# Binding a glutaredoxin: edits to a small binder, and what each one teaches

Target, a glutaredoxin from Gammaproteobacteria: MKVELFTLSWCPYCLRARALLDRYGVEYEDIPLDGDPDRRKAIQARSGRTTLPQLFVDGRHIGDCEEMLALDRSGRLHKILRPE

Starting binder, an 85-residue miniprotein: SRVRLYVEPGSDPDEVMAFIRRSVSRGEEFEIVVPNKSKEPIRYVLRPVDDGRLSVSDDDGDEAVEMTVDEAEIVLRRILRELAQ

In silico complex, binder last:
Amino acid sequence: MKVELFTLSWCPYCLRARALLDRYGVEYEDIPLDGDPDRRKAIQARSGRTTLPQLFVDGRHIGDCEEMLALDRSGRLHKILRPE
Amino acid sequence: SRVRLYVEPGSDPDEVMAFIRRSVSRGEEFEIVVPNKSKEPIRYVLRPVDDGRLSVSDDDGDEAVEMTVDEAEIVLRRILRELAQ
């Protein structure tokens, strides 16, 4: 299972998203997009979003920080991050 | 013109935060320059906003991110920790 979090260094939502993933104990790649407008545009195209952070699992777009928090509150994030 | 602060692996986070807090209290914009491994350093523009928060944008970014000074401190300490690796 490949978990990727696309982030900005100076971003409070990114801090919250990292803390959430850390609490789940999953291994993930933190991919900062600072100073890389081409990669930022590519992630915007892949996610359909202009905001960061954006979470991908096995290449599938999951959501931004608020969507991750909503999935966590509903117990659904656990199912997404479970290896199966 | 804006004051430019260069952050290095040995930078004292308490000294950097003292500068940031003073700039926020005075409403003064400033820049922070951070090493980017084998790439060009990243220049961040930090703008104090009306509610005592900061608006932060990178050199190539179109969107600024607003945060509290306490959140900026968390970010700065993370940056310095990563630079020391």

Every structure and binding effect described here is computed; none has been measured. Glutaredoxins are small redox enzymes, and this one carries the classic Cys-Pro-Tyr-Cys active-site motif, at residues 11 to 14.

The binder sits over the loop that leads into that motif. The target's Trp10 is the broad nonpolar centre of the site, with Pro12 and Leu15 beside it. Around them lie charged residues: Arg18, Asp22 and Asp30 on one side, Asp34, Asp36 and Arg40 elsewhere on the rim. In the starting model, the binder's strands bring Ile32, Tyr44, Leu46, Val56 and Met67 to the target's Trp10. Its second helix adds Ile74, Val75, Arg78 and Ile79.

Each variant below is compared with the template, the best design so far. An edit joins the template only when the variant is predicted to improve on it.

## Leu46 to Arg with Glu71 to Arg

What happens when two binder positions, one on strand 3 and one on helix 2, both become arginine?

Result: The modelled interaction gets weaker, and the template stays as it is. Binder Leu46 had packed against the target's Trp10, and binder Glu71 against the target's Pro12. The variant gives no reliable pose, so its new contacts can't be read. One likely factor is the placing of a charged side chain where nonpolar Leu46 met the indole.

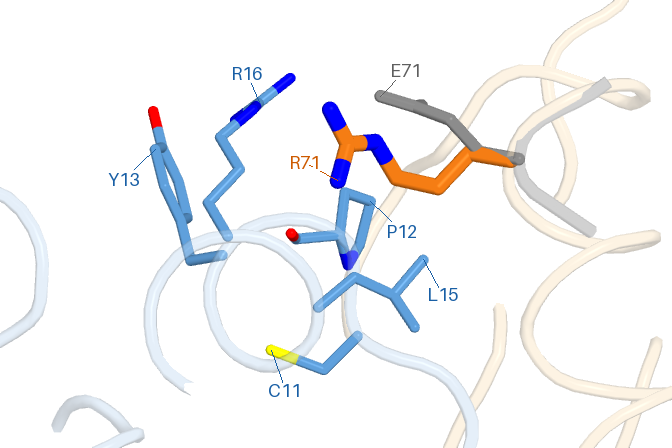
The binder's Glu71 to Arg edit laid onto the earlier design's pose, with the old side chain gray, the new one orange and target residues Cys11, Pro12, Tyr13, Leu15 and Arg16 blue. The close-ups each come from a single predicted structure, whose polar contacts are dashed; only those that persist from model to model count as bonds in the text.

## Val75 to Met with Glu82 to Arg

Both edits are on helix 2. Does a longer nonpolar side chain at 75, together with a reversed charge at 82, help or hurt?

Result: The pair is predicted to be helpful, and both edits enter the template. Binder Val75 touched the target's Trp10 and Leu15; Met75 keeps those and adds Cys11 and Pro12. Binder Glu82 had no lasting contact, whereas Arg82 forms a salt bridge with the target's Asp30 and rests on Pro32, despite lying near the like-charged Arg18. Added nonpolar contact and a new charge pairing probably both contribute, but their shares can't be separated.

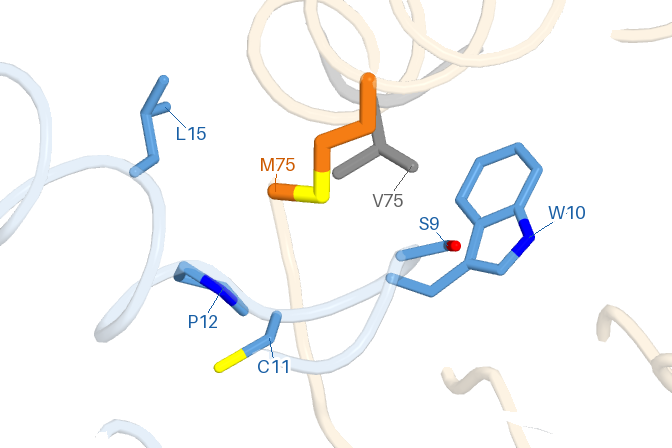
The binder's Val75 to Met edit beside target residues Ser9, Trp10, Cys11, Pro12 and Leu15.

## Glu66 to Met with Arg78 to Gln

Glu66 is on strand 5 and Arg78 on helix 2. Can the binder give up both charges?

Result: Computed binding goes down, so neither edit is kept. Position 66 only grazes the target's Pro12 before and after. Arg78 had bridged to the target's Asp30; Gln78 instead hydrogen-bonds to the target's Arg18. Binder Arg82 also loses its packing on Pro32. The lost charge pairing with Asp30 is a plausible cause, even though the edit also removes a like charge from beside Arg18.

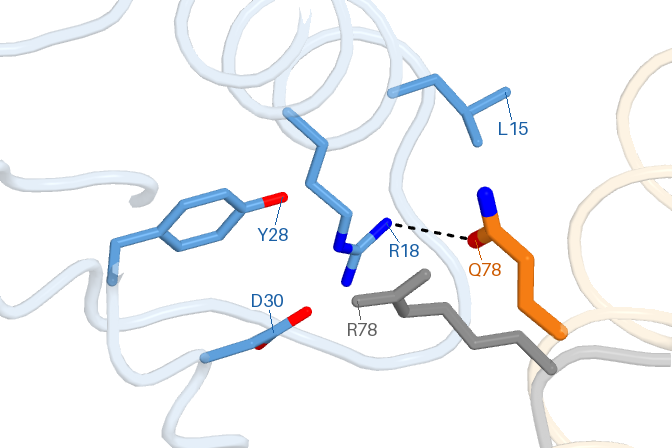
The binder's Arg78 to Gln edit beside target residues Leu15, Arg18, Tyr28 and Asp30.

## Ala72 to Lys with Met75 to Glu

What if helix 2 gains a positive charge at 72 and a negative one at 75?

Result: This variant is predicted to be very harmful, and the template is unchanged. Met75 had lain against the target's Trp10, Cys11, Pro12 and Leu15, while Ala72 touched Trp10 only lightly. No dependable arrangement emerges for the new side chains. A charged glutamate probably suits the largely nonpolar surroundings of Met75 poorly, though Lys72 may share the blame.

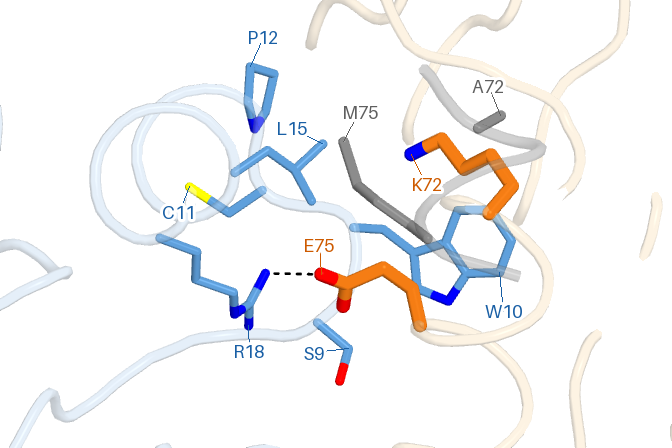
The binder's Met75 to Glu and Ala72 to Lys edits beside target residues Ser9, Trp10, Cys11, Pro12, Leu15 and Arg18.

## Ile32 to Met with Tyr44 to Ile

These strand positions both face the target's Trp10. Can one nonpolar side chain replace another at 32, and an aliphatic one replace the tyrosine at 44?

Result: The modelled interaction gets much weaker, and both edits are dropped. Ile32 had packed on the target's Trp10. Tyr44 had done so too, while also packing on and hydrogen-bonding to Asp34. The variant has no trustworthy pose to compare. Isoleucine can't supply the tyrosine's hydroxyl or aromatic ring, which may explain part of the loss.

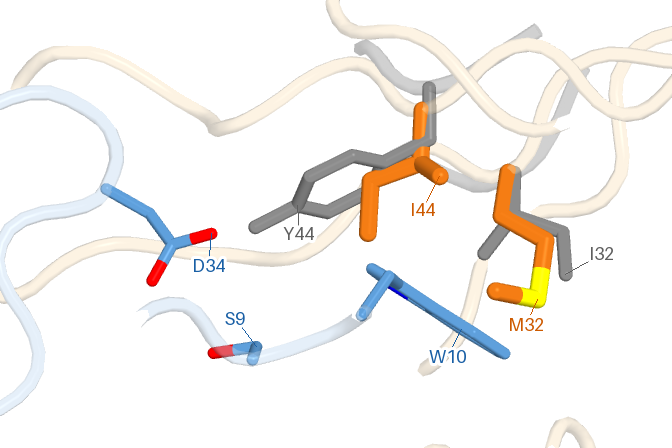
The binder's Tyr44 to Ile and Ile32 to Met edits laid onto the earlier design's pose, beside target residues Ser9, Trp10 and Asp34.

## Tyr44 to Leu with Ile74 to Trp

Leucine now takes position 44 on strand 3, while helix 2 receives a large aromatic at 74. Does this combination work?

Result: Computed binding goes down sharply, and the template stands. Tyr44 had its contacts with the target's Trp10 and Asp34, and Ile74 packed on Leu15. The prediction again settles on no clear interface. Leucine, like isoleucine, lacks tyrosine's polar group and ring, but Trp74 could equally be at fault.

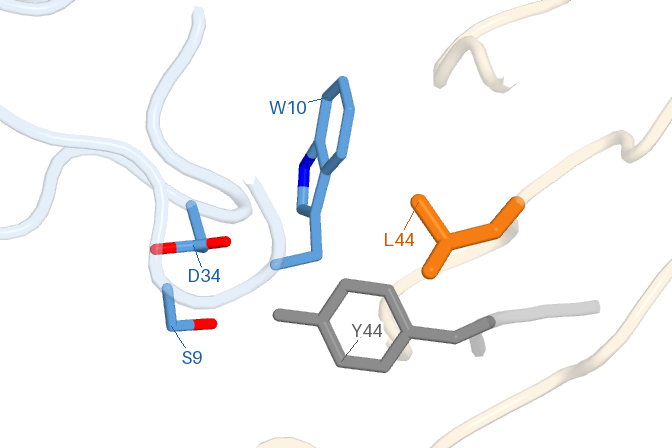
The binder's Tyr44 to Leu edit beside target residues Ser9, Trp10 and Asp34.

## Val56 to Ala with Glu63 to Asp

Both edits shorten a side chain, one on strand 4 and one in a loop. Is the smaller size tolerated?

Result: The variant is predicted to be harmful, and neither edit carries forward. Val56 packed on the target's Trp10, but Ala56 just brushes it. Asp63 keeps the salt bridge that Glu63 made with the target's Arg40. Elsewhere, binder Lys39 loses its salt bridge with Asp36, and Asn36 its hydrogen bond to the backbone of Gly35. Alanine's smaller nonpolar surface is a reasonable partial explanation.

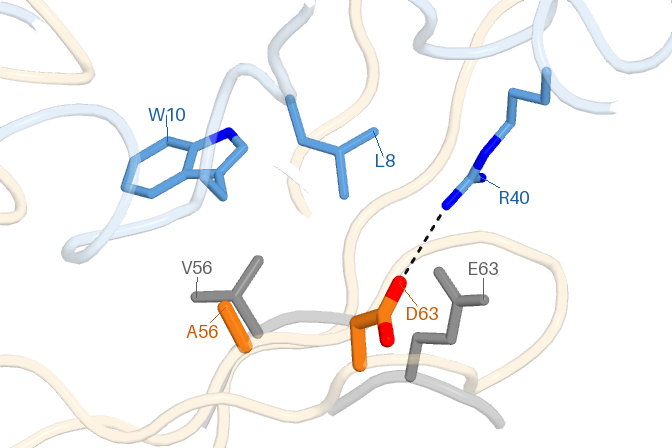
The binder's Glu63 to Asp and Val56 to Ala edits beside target residues Leu8, Trp10 and Arg40.

## Glu71 to Asp with Ile79 to Leu

Here helix 2 swaps an acid for an acid and an aliphatic for an aliphatic. Does the binder notice?

Result: The pair is predicted to be harmless, leaving binding about level; the template is retained. Asp71 still packs on the target's Leu15 but leaves Pro12. Leu79 stays on Trp10 but leaves Ser9. Binder Glu63 also loses its bridge to Arg40. Preserved charge and nonpolar character may be why so little changes overall.

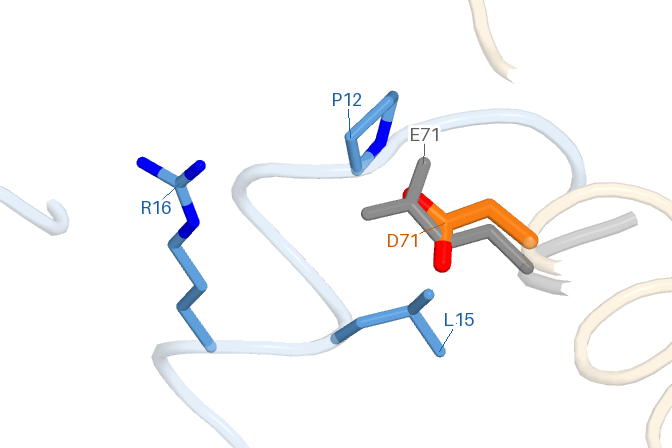
The binder's Glu71 to Asp edit beside target residues Pro12, Leu15 and Arg16.

## Glu63 to Asp with Leu76 to Val

The shorter acid returns at loop position 63, now with a smaller aliphatic at 76 on helix 2. What follows?

Result: The modelled interaction gets weaker, so the template keeps Glu63 and Leu76. Val76 still packs on the target's Trp10, as Leu76 did. Asp63 now hardly reaches Arg40, although it held that bridge when paired with Ala56. The shorter acid may simply hold the contact less dependably.

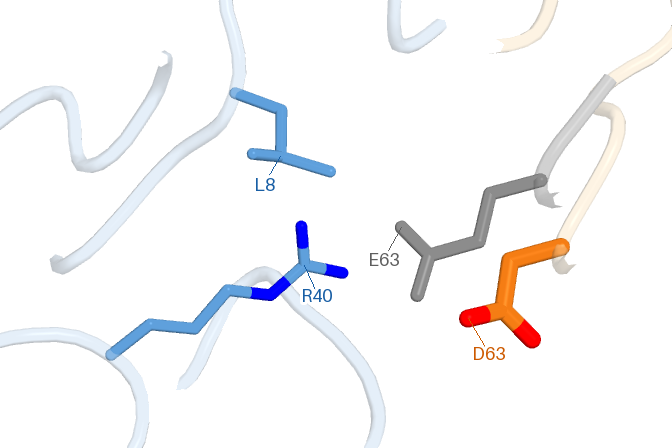
The binder's Glu63 to Asp edit beside target residues Leu8 and Arg40.

## Val56 to Trp with Glu71 to Gly

Would a much larger side chain on strand 4 help, while helix 2 loses its side chain at 71?

Result: The variant is predicted to be very harmful, and both edits are set aside. Val56 had packed on the target's Trp10, and Glu71 on Pro12 and Leu15. No new interface can be read with confidence. Tryptophan's bulk may not fit at 56, but the loss of Glu71's side chain is confounded with it.

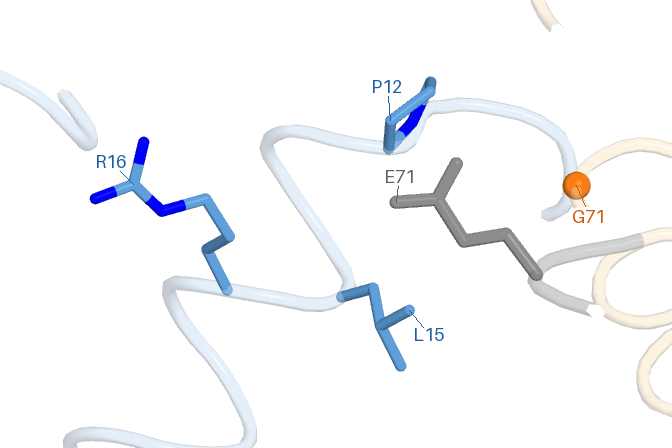
The binder's Glu71 to Gly edit beside target residues Pro12, Leu15 and Arg16.

## Val56 to Glu with Glu63 to His

Position 56 turns acidic as position 63 stops being so. Is the exchange favorable?

Result: Computed binding goes down, and the template holds. Glu56 still packs on the target's Trp10, but His63 has no steady partner where Glu63 had bridged to Arg40. Binder Ala72 gains packing on Trp10, while Met75 loses Leu15. Losing the negative charge opposite Arg40 is a likely contributor.

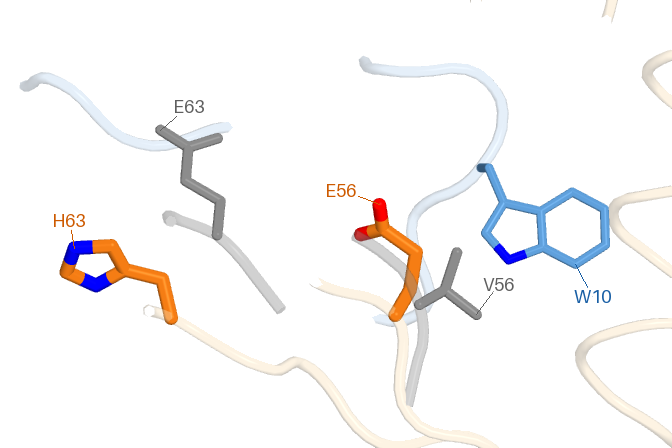
The binder's Glu63 to His and Val56 to Glu edits, with the old binder laid onto the new pose, beside target residue Trp10.

## Asp58 to Glu with Met75 to Ile

Strand 4 gets a longer acid, and helix 2 gets a branched nonpolar side chain in place of methionine. Better or worse?

Result: The modelled interaction gets stronger, and Glu58 and Ile75 join the template. Asp58 had no stable contact in the template. Glu58 packs on the target's Asp34 and hydrogen-bonds to the backbone of Gly35, although its charge sits near that of Asp34. Ile75 keeps Trp10, Cys11 and Leu15 but gives up Pro12. Glutamate's extra length may help it engage, though the pair was tested only together.

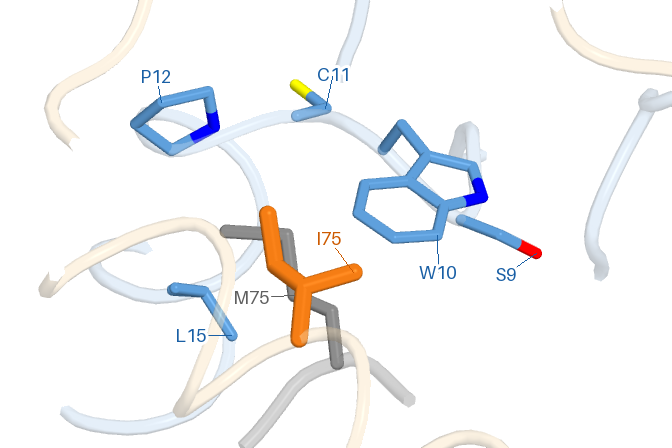
The binder's Met75 to Ile edit beside target residues Ser9, Trp10, Cys11, Pro12 and Leu15.

## Ile74 to Leu with Ile75 to Met

Methionine returns to position 75, next to a new leucine at 74. Do these mild-looking helix edits matter?

Result: They are predicted to be very harmful together, and neither is adopted. Ile74 had packed on the target's Leu15, and Ile75 on Trp10, Cys11 and Leu15. The variant's pose is too uncertain to interpret. Both replacements are nonpolar, and Met75 served an earlier template, so the contacts offer no clear reason for so large a drop.

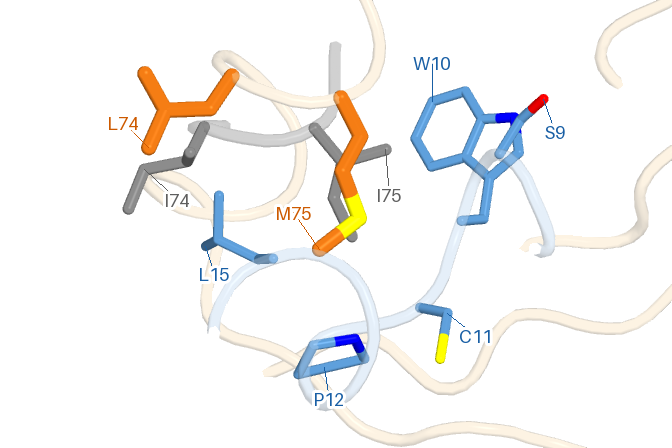
The binder's Ile75 to Met and Ile74 to Leu edits beside target residues Ser9, Trp10, Cys11, Pro12 and Leu15.

## Asn36 to Arg with Met67 to Val

A loop position gains a positive charge while strand 5 gets a smaller nonpolar side chain. What is the effect?

Result: Computed binding goes down, and the template is kept. Yet Arg36 gains a hydrogen bond to the backbone of the target's Gly35, and Val67 still packs on Trp10 and Pro12. Other contacts shift: binder Ile75 loses Cys11, and Glu71 trades Pro12 for Leu15. These changes don't explain the decline.

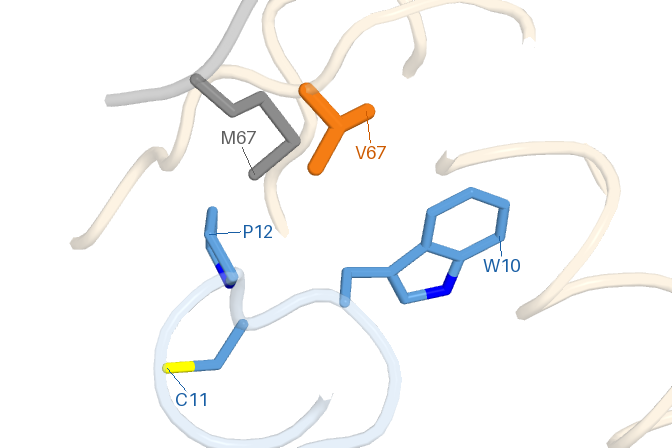
The binder's Met67 to Val edit beside target residues Trp10, Cys11 and Pro12.

## Val65 to Phe with Met67 to Val

Valine is tried again at 67, this time with an aromatic at 65 on the same strand. Does the partner change the verdict?

Result: The variant is predicted to be helpful, and both edits enter the template. Val65 only skimmed the target's Trp10, Cys11 and Pro12; Phe65 packs on all three and on Leu8. Val67 contacts Trp10 and Pro12 more lightly than Met67 did. Binder Arg78 also gains a salt bridge with Asp22. Phenylalanine's larger nonpolar surface probably suits this patch.

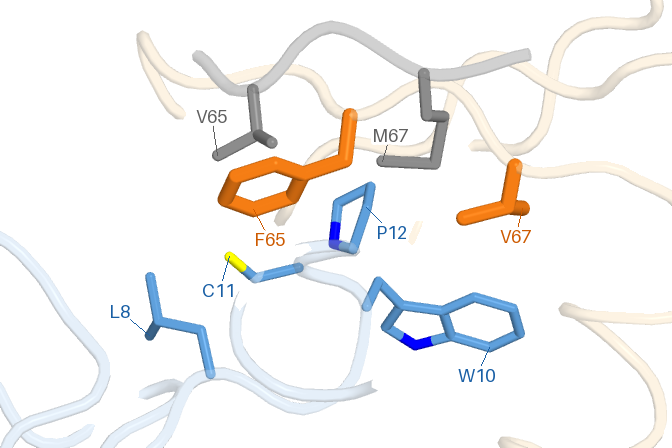
The binder's Val65 to Phe and Met67 to Val edits beside target residues Leu8, Trp10, Cys11 and Pro12.

## Tyr44 to Gly with Ala72 to Thr

What if position 44 loses its side chain altogether, while helix 2 gains a small polar one at 72?

Result: The modelled interaction gets much weaker, and the template remains. Gly44 merely touches the target's Trp10, and the packing and hydrogen bond to Asp34 are gone. Thr72 stays in light contact with Trp10, as Ala72 was. The binder's Lys39 bridge to Asp36 also disappears. Removing the tyrosine side chain is the likelier cause, though not an isolated one.

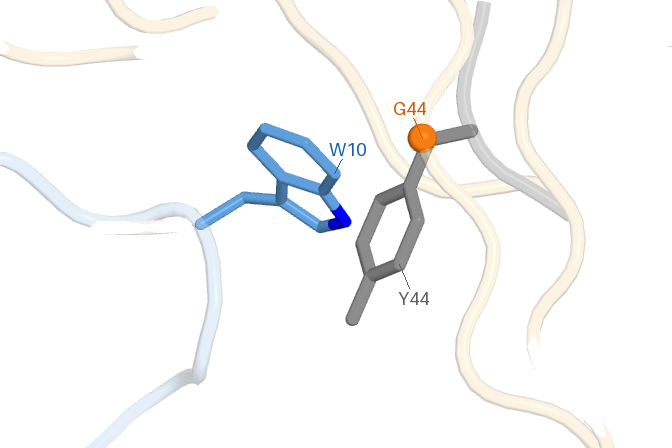
The binder's Tyr44 to Gly edit, with the old binder laid onto the new pose, beside target residue Trp10.

## Glu58 to Met with Arg78 to Phe

Can nonpolar side chains replace charged ones on strand 4 and helix 2?

Result: The pair is predicted to be harmful, and the template keeps Glu58 and Arg78. Met58 still packs on the target's Asp34 but loses the hydrogen bond to the backbone of Gly35. Phe78 packs on Arg18 and Asp30, but the salt bridges to Asp22 and Asp30 vanish. Uncharged phenylalanine can't replace those pairings, a probable part of the loss.

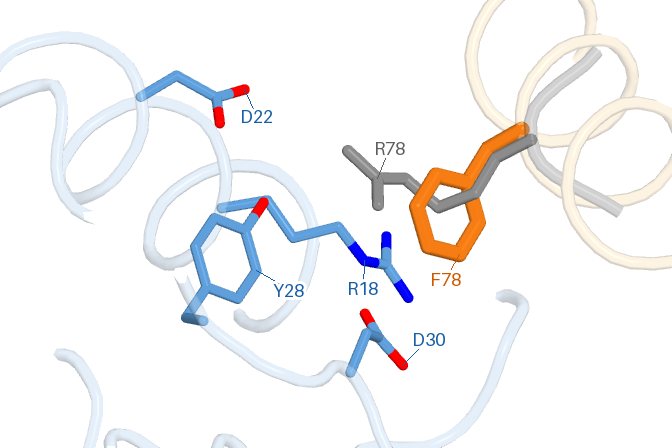
The binder's Arg78 to Phe edit beside target residues Arg18, Asp22, Tyr28 and Asp30.

## The best design

The best design is the template that gained Phe65 and Val67. It also carries Glu58, Ile75 and Arg82, and is predicted to bind far better than the starting binder.

Best binder: SRVRLYVEPGSDPDEVMAFIRRSVSRGEEFEIVVPNKSKEPIRYVLRPVDDGRLSVSEDDGDEAFEVTVDEAEIILRRILRRLAQ

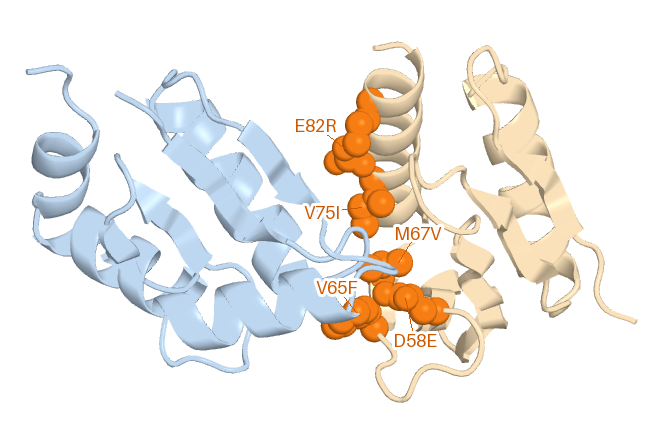
The whole final complex, with the target pale blue, the binder pale orange and the side chains that differ from the start shown as orange spheres.

## What this target wants from a binder

The predictions favor a nonpolar surface over the target's Trp10, built from binder positions 32, 44, 46, 56, 65, 75 and 79. Tyrosine stands out at 44: isoleucine, leucine and glycine each accompany a large predicted loss, although always with a second edit. Valine is the best choice tried at 56, where alanine, glutamate and tryptophan all appear in weaker variants. Phenylalanine at 65 looks well matched to Leu8, Trp10, Cys11 and Pro12. At 75, methionine and isoleucine both occur in improved designs, so the neighbors matter; glutamate there is best avoided. Isoleucine at 74 is the safest choice tried.

Around this core, the models favor matching charges. Arginines at 78 and 82 answer the target's Asp30, and Arg78 also reaches Asp22; glutamine and phenylalanine at 78 both accompany losses. Glutamate at 63 suits Arg40 better than histidine, and seemingly better than aspartate. Glutamate at 58 can engage Gly35 despite its nearness to Asp34. Lys39, paired with Asp36, and Ile42, packed on Asp34 and Gly35, were never edited, so their importance remains untested.

The predictions advise against placing charge in the nonpolar centre, stripping the side chain from 44, or neutralizing Arg78. Because every variant combined two edits, these are leanings rather than proofs for any single residue.